# Mutating a nanobody against an Alistipes primase C-terminal 2 domain protein

The target was a primase C-terminal 2 domain-containing protein from Alistipes, possibly a single domain of the full protein. Its site was a mostly helical surface rich in aromatic and aliphatic side chains, together with both ends of the chain.

Target sequence: METLVDELRKRKANIAENRSDRYAIGCSLASELKERGRAFFHTVSSLSAKYDARKCNRQYDRCLIHCDRYTLDTFFRYCKEAWLRW

Starting nanobody: QVQLQESGGGLVQAGGSLRLSCAASGRTSSILAMGWFRQAPGKEREFVAAIDWSDGTTNYADSVKGRFTISRDNAKNTVYLQMNSLKPEDTAVYYCAAFAIVGGAGLKTYWGQGTQVTVSS

Folding the sequences together gives this model.
Amino acid sequence: METLVDELRKRKANIAENRSDRYAIGCSLASELKERGRAFFHTVSSLSAKYDARKCNRQYDRCLIHCDRYTLDTFFRYCKEAWLRW
Amino acid sequence: QVQLQESGGGLVQAGGSLRLSCAASGRTSSILAMGWFRQAPGKEREFVAAIDWSDGTTNYADSVKGRFTISRDNAKNTVYLQMNSLKPEDTAVYYCAAFAIVGGAGLKTYWGQGTQVTVSS
């Protein structure tokens, strides 16, 4: 079974393309998973051709500091919408 | 954790109709969306149709728009594919798929075993 990320990469579907979507995803992961969400955020962000690991880490660090009230439902919604738009 | 069982495949003449069903069992409360894919001999598996499990929003491949209809029955945890105006090009193994939460931030696509649809001219 392929993971969702493998499926998105094959389709070149970038769910974190714009800044607001990327913040919502990062906030969702950081709020619920804290440091455990960092690898997921890198994986999702790497779908963009403009991905930069240092910038991605700084973005996640900001989410860890500022995000406290999101849940994983936000992340799941973005993933579901991508899956539906195959 | 989610098991899928397709039914309804078979042999049909061009212009005919078939209705596929896929029953989900196991952790069905974790399902976010369901859909249908198909694979013809010598080709890659391709998307056919998908439905949002909560609000019923649908999406279709261009090649089947207007001919195929995806629908759901949440009480039976079942998704359907009504296939009308069938063409020989629709001949394939049809796979049911379910997109589901598996724990934490984990997400997975579950696949059925497939059901053969053969459209003769």

Numbering runs sequentially along each chain and follows no antibody scheme. All structures and binding outcomes here were computed, not measured.

In the starting model, the binder's CDR3 laid Phe99, Ile101 and Leu107 across target Leu4, Phe76, Cys79, Lys80 and Trp83, while its Thr109 hydrogen-bonded to target Glu7 and Trp83. Binder Asp52 in CDR2 formed a salt bridge with target Lys80, and framework residues Phe37 and Phe47 met target Trp86. Each round mutated the incumbent, the best binder design up to that point.

## Round 1: asparagine 59 to glutamate, phenylalanine 99 to leucine

With these two mutations in the binder, predicted binding went up. In CDR2, Glu59 traded a hydrogen bond to the backbone of target Leu84 for packing against that residue. Leu99 kept target Leu4, Lys80 and Trp83 but lost Cys79. The smaller hydrophobe may have fitted more easily, though neither mutation was tested alone. Both were carried forward.

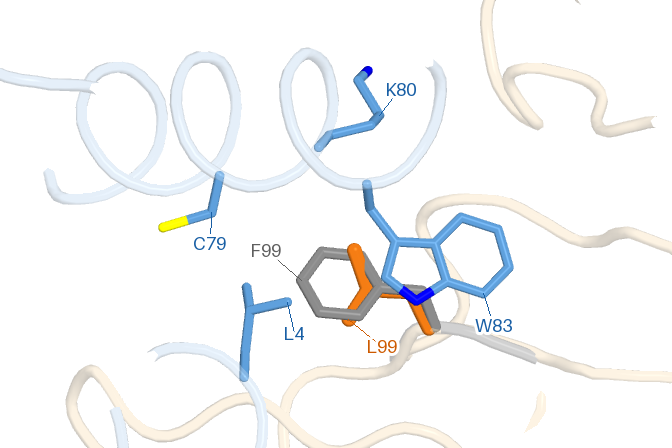
Phenylalanine 99 to leucine, with the old side chain gray, the new one orange, and target Leu4, Cys79, Lys80 and Trp83 blue. The close-ups each come from a single predicted structure, whose polar contacts are dashed; only those that persist from model to model count as bonds in the text.

## Round 2: alanine 105 to phenylalanine

The computed verdict on alanine 105 to phenylalanine was reduced binding. The CDR3 alanine had nestled against target Phe40 and Phe75, whereas the ring met Leu33 instead. It was probably too large for the methyl group's niche, and the incumbent stood.

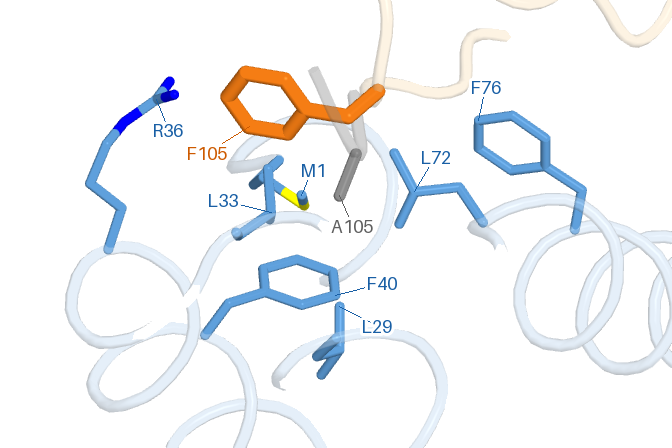
Alanine 105 to phenylalanine, with target residues including Leu29, Leu33 and Phe40.

## Round 3: glutamate 59 to tryptophan, leucine 107 to proline

Relative to the incumbent, this pair greatly weakened the predicted association and was discarded. No reliable bound structure emerged. Leu107 had covered target Leu4, Phe76 and Cys79, and proline would shorten that reach and constrain the loop. A bulky tryptophan beside target Leu84 may also have contributed.

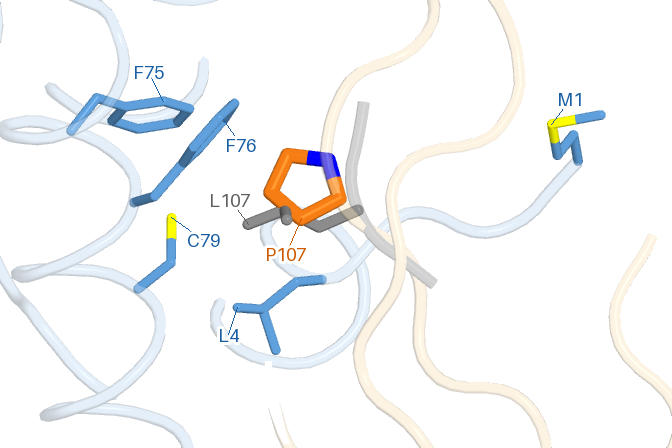
Leucine 107 to proline, with target residues including Leu4, Phe76 and Cys79.

## Round 4: aspartate 52 to glutamate, leucine 99 to tyrosine

When both mutations were made, modelled binding went down, so neither was kept. Glu52 preserved the salt bridge to target Lys80. Tyr99 gained target Cys79 but lost Leu4, and binder Ala105 picked up target Leu72. The polar ring or the longer acid may have shifted the fit unfavorably.

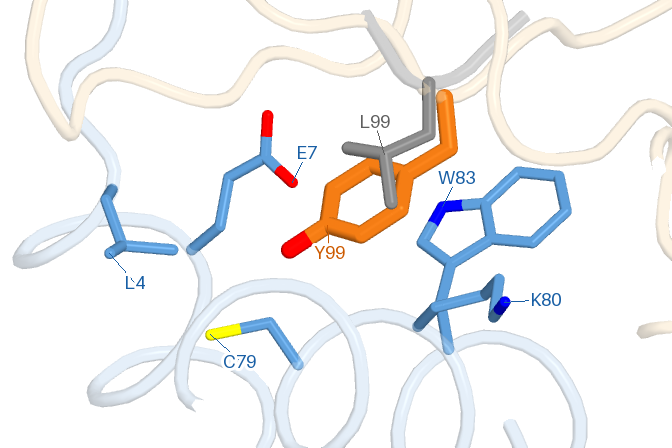
Leucine 99 to tyrosine, with target Leu4, Glu7, Cys79, Lys80 and Trp83.

## Round 5: aspartate 52 to glutamate, leucine 99 to alanine

The predicted verdict on this combination was sharply reduced binding. The nanobody could not be placed with confidence, and the incumbent remained. Only position 99 differed from the previous variant, suggesting that alanine was too small to fill the space by target Lys80 and Trp83.

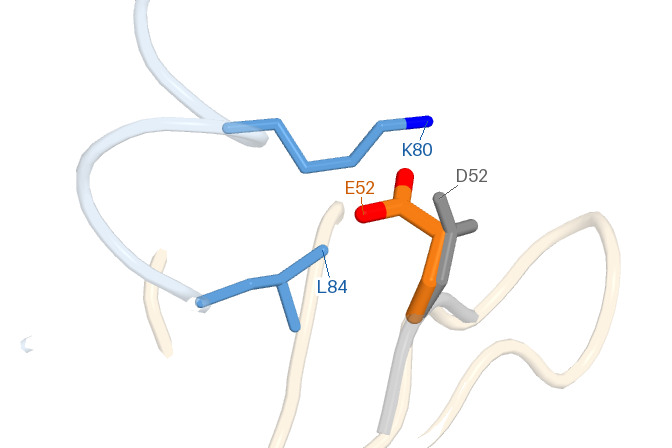
Aspartate 52 to glutamate, overlaid on the earlier design's pose, with target Lys80 and Leu84.

## Round 6: leucine 99 to glutamine

Against the incumbent, leucine 99 to glutamine severely weakened the computed association and was rejected. The binding geometry became uncertain. Glutamine is close to leucine in size, so the likely cost was placing a polar amide against target Leu4 and Trp83.

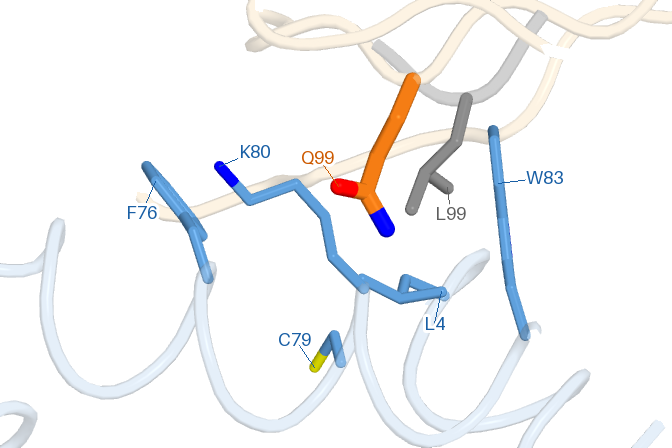
Leucine 99 to glutamine, with target residues including Leu4, Lys80 and Trp83.

## Round 7: leucine 32 to serine, leucine 107 to phenylalanine

With these mutations, predicted binding fell steeply, and both were dropped. There was no dependable complex to inspect. Serine would remove the nonpolar bulk that CDR1 had set against target Phe76 and Lys80, while a rigid ring at 107 might crowd target Leu4 and Cys79.

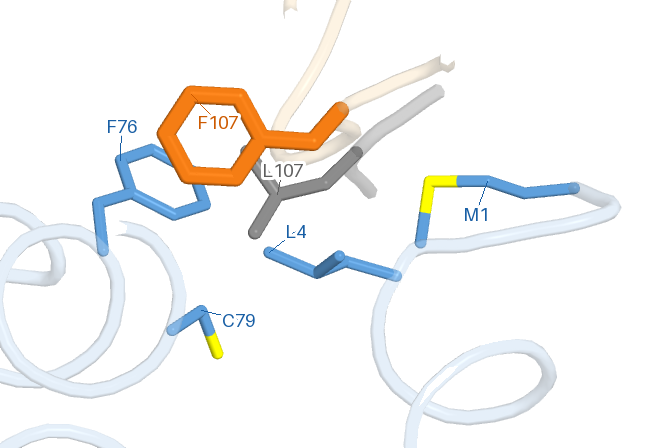
Leucine 107 to phenylalanine, with target Met1, Leu4, Phe76 and Cys79.

## Round 8: serine 54 to isoleucine, isoleucine 101 to leucine

The modelled verdict on this pair was greatly reduced binding, leaving the incumbent in place. Binder position 54 in CDR2 still only grazed target Lys80, and position 101 still rested on target Phe76. Binder Leu32 lost its contact with Lys80, but these small differences did not explain so large a drop.

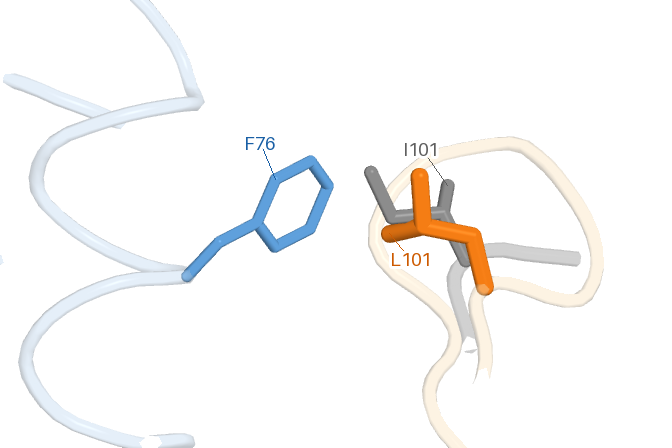
Isoleucine 101 to leucine, with target Phe76.

## Round 9: threonine 109 to isoleucine

Compared with the incumbent, threonine 109 to isoleucine weakened the predicted association and was not kept. Isoleucine packed against target Leu4, Glu7 and Trp83 and made a backbone hydrogen bond with Glu2, while its neighbors gained target Met1. However, the hydrogen bonds to Glu7 and Trp83 disappeared, and binder Ala50 left target Leu84. Threonine's hydroxyl appeared to be worth more than the added packing.

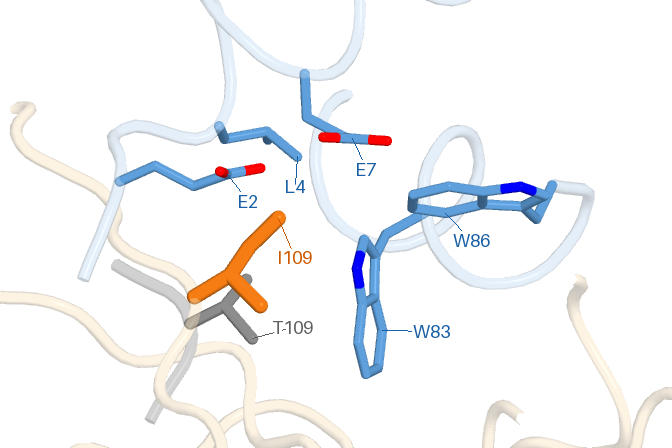
Threonine 109 to isoleucine, with target residues including Glu2, Glu7 and Trp83.

## Round 10: alanine 50 to valine, glycine 106 to arginine

Once these two mutations were made, computed binding went up. Val50 in CDR2 kept target Leu84 and also reached Trp83. Arg106 in CDR3 lay against target Phe40, which glycine had only brushed. Elsewhere, binder Lys108 gained target Met1 and binder Glu59 lost target Leu84. Either larger side chain could have helped by covering an aromatic surface, and both entered the incumbent.

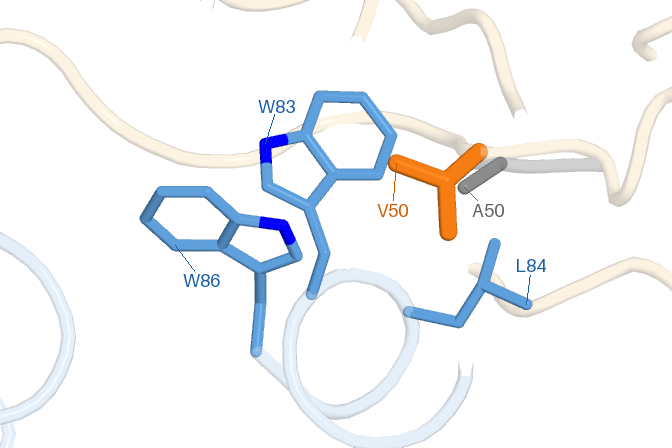
Alanine 50 to valine, with target Trp83, Leu84 and Trp86.

## Round 11: glycine 104 to leucine

The predicted verdict on glycine 104 to leucine was essentially unchanged binding. The CDR3 glycine had skimmed target Leu72 and Phe76, whereas leucine settled against Leu33 and Phe40. The cost of rearranging the loop may have offset the new hydrophobic contact. The incumbent was retained.

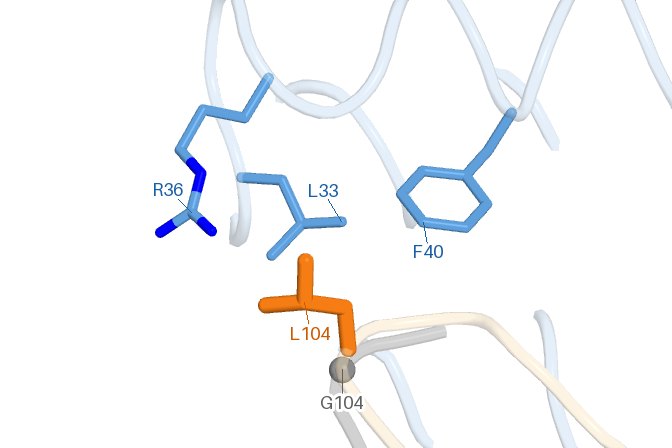
Glycine 104 to leucine, with target Leu33, Arg36 and Phe40.

## Round 12: valine 50 to alanine, threonine 109 to tyrosine

Relative to the incumbent, these mutations greatly weakened the modelled association and were discarded. The complex could not be predicted reliably. Earlier designs had tolerated Ala50, so suspicion fell mainly on tyrosine, which was probably too long to reproduce threonine's hydrogen bonds to target Glu7 and Trp83.

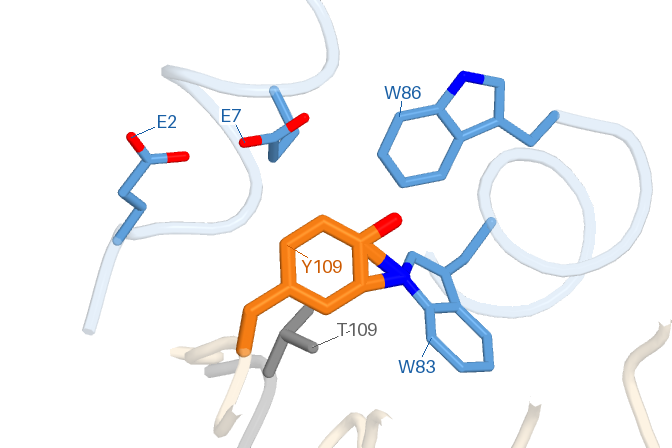
Threonine 109 to tyrosine, with target Glu2, Glu7, Trp83 and Trp86.

## Round 13: leucine 32 to tryptophan, alanine 105 to arginine

With this pair, predicted binding dropped sharply, and the incumbent stood. No trustworthy placement was found. Arginine would bring bulk and charge to the small niche by target Phe40 and Phe75, and tryptophan might crowd target Lys80. Their effects could not be separated.

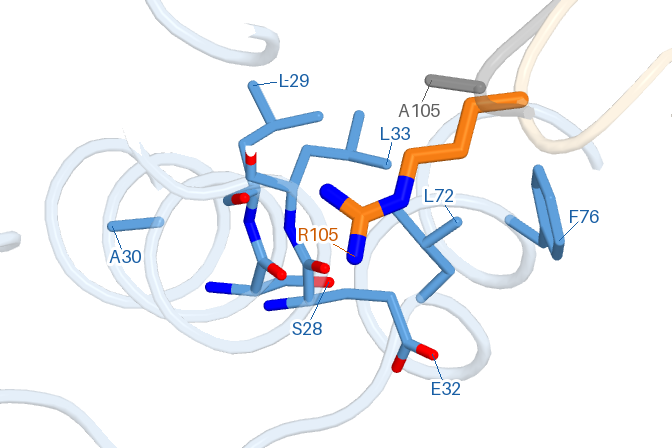
Alanine 105 to arginine, overlaid on the earlier design's pose, with target residues including Leu29, Leu33 and Leu72.

## Round 14: methionine 34 to valine, arginine 106 to glycine

The computed verdict on these mutations was reduced binding, and neither was adopted. Gly106 gave up most contact with target Phe40, while position 34 in CDR1 stayed at the fringe of target Trp83. The framework gained contacts with the target's tryptophans, but binder Leu32 lost target Lys80, and binder Ala33 and Asp52 lost target Leu84. Losing arginine may have mattered, as may a shift of CDR1 around the valine.

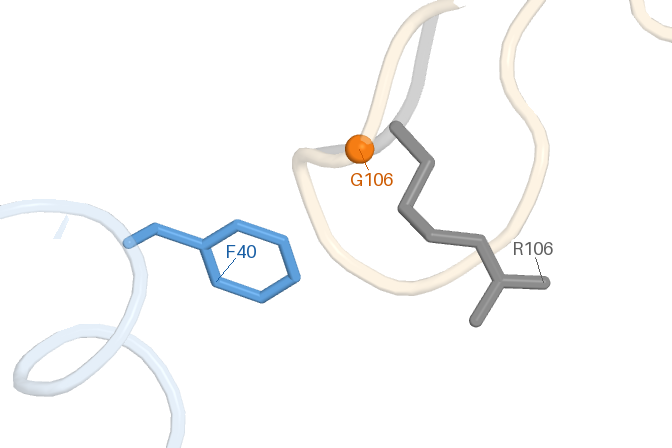
Arginine 106 to glycine, with target Phe40.

## Round 15: leucine 32 to phenylalanine, leucine 107 to tyrosine

Against the incumbent, the two aromatic mutations severely weakened the predicted association and were rejected. The bound arrangement was unresolved. Leu32 had touched target Lys80, and Leu107 had combined its packing with a backbone hydrogen bond to target Leu4. As in round 7, a ring at 107 may have fitted poorly, but position 32 changed both times.

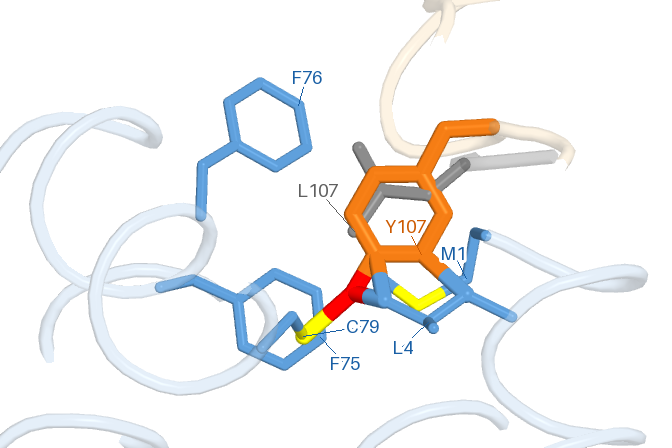
Leucine 107 to tyrosine, with target residues including Leu4, Phe76 and Cys79.

## Round 16: alanine 98 to glycine, leucine 99 to phenylalanine

When these adjacent mutations were made, modelled binding fell steeply, so both were dropped. No convincing complex emerged, although the starting design had accommodated Phe99. Ala98 had scarcely touched target Trp83, so glycine may have acted indirectly by loosening the base of CDR3. Alternatively, phenylalanine may have suited the altered binder less well.

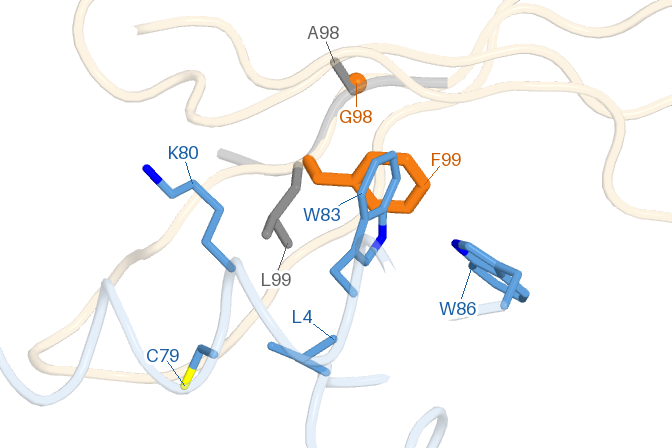
Alanine 98 to glycine and leucine 99 to phenylalanine, overlaid on the earlier design's pose, with target residues including Leu4, Lys80 and Trp83.

## Round 17: glycine 104 to aspartate

Relative to the incumbent, glycine 104 to aspartate strengthened the predicted association and was kept. Aspartate met target Leu33 and Phe40 and formed a salt bridge with Arg36, while binder Leu107 gained target Phe75. Leucine at 104 had reached the same two hydrophobic residues without benefit, which pointed to the charge pair as the likely source of the gain.

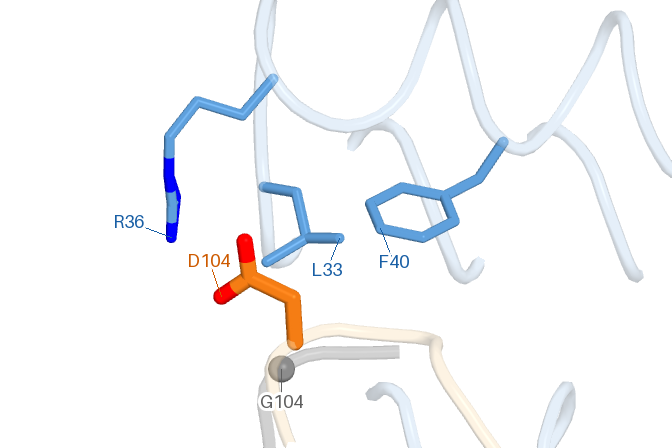
Glycine 104 to aspartate, with target Leu33, Arg36 and Phe40.

## The final design and what the target favored

The best design came from round 17 and had far better predicted binding than the start, with a confidently modelled interface. It carried alanine 50 to valine, asparagine 59 to glutamate, phenylalanine 99 to leucine, glycine 104 to aspartate and glycine 106 to arginine.

Final nanobody: QVQLQESGGGLVQAGGSLRLSCAASGRTSSILAMGWFRQAPGKEREFVAVIDWSDGTTEYADSVKGRFTISRDNAKNTVYLQMNSLKPEDTAVYYCAALAIVGDARLKTYWGQGTQVTVSS

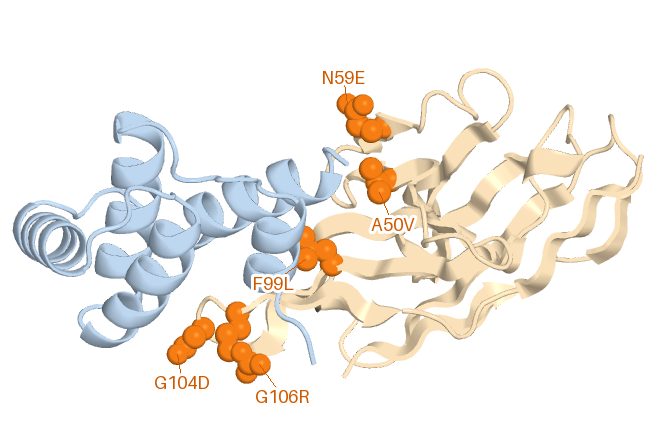
The final complex, with the target pale blue, the binder pale orange and side chains that differ from the start as orange spheres.

The predictions favored medium-sized aliphatic side chains at the center: binder Leu99 against target Leu4, Lys80 and Trp83, and binder Leu107 against target Leu4, Phe75, Phe76 and Cys79. Around them, binder Leu32 met target Lys80, Ile101 met target Phe76, and the small Ala105 fitted by target Phe40 and Phe75. Binder Val50 and Arg106, favored as a pair, added cover on target Trp83 and Phe40. The framework phenylalanines on target Trp86 were never varied.

The favored polar contacts had specific partners: binder Asp104 with target Arg36, binder Asp52 and Ser54 with target Lys80, and binder Thr109 with target Glu7 and Trp83.

Single mutations argued against a polar amide at binder position 99, a large ring at 105 and loss of the hydroxyl at 109. Paired mutations cautioned, less decisively, against alanine or aromatics at 99, rings or proline at 107, glycine at 98 and replacing Leu32. Overall, the predictions favored a closely fitted nonpolar core edged by matched charges and hydrogen bonds over added bulk alone.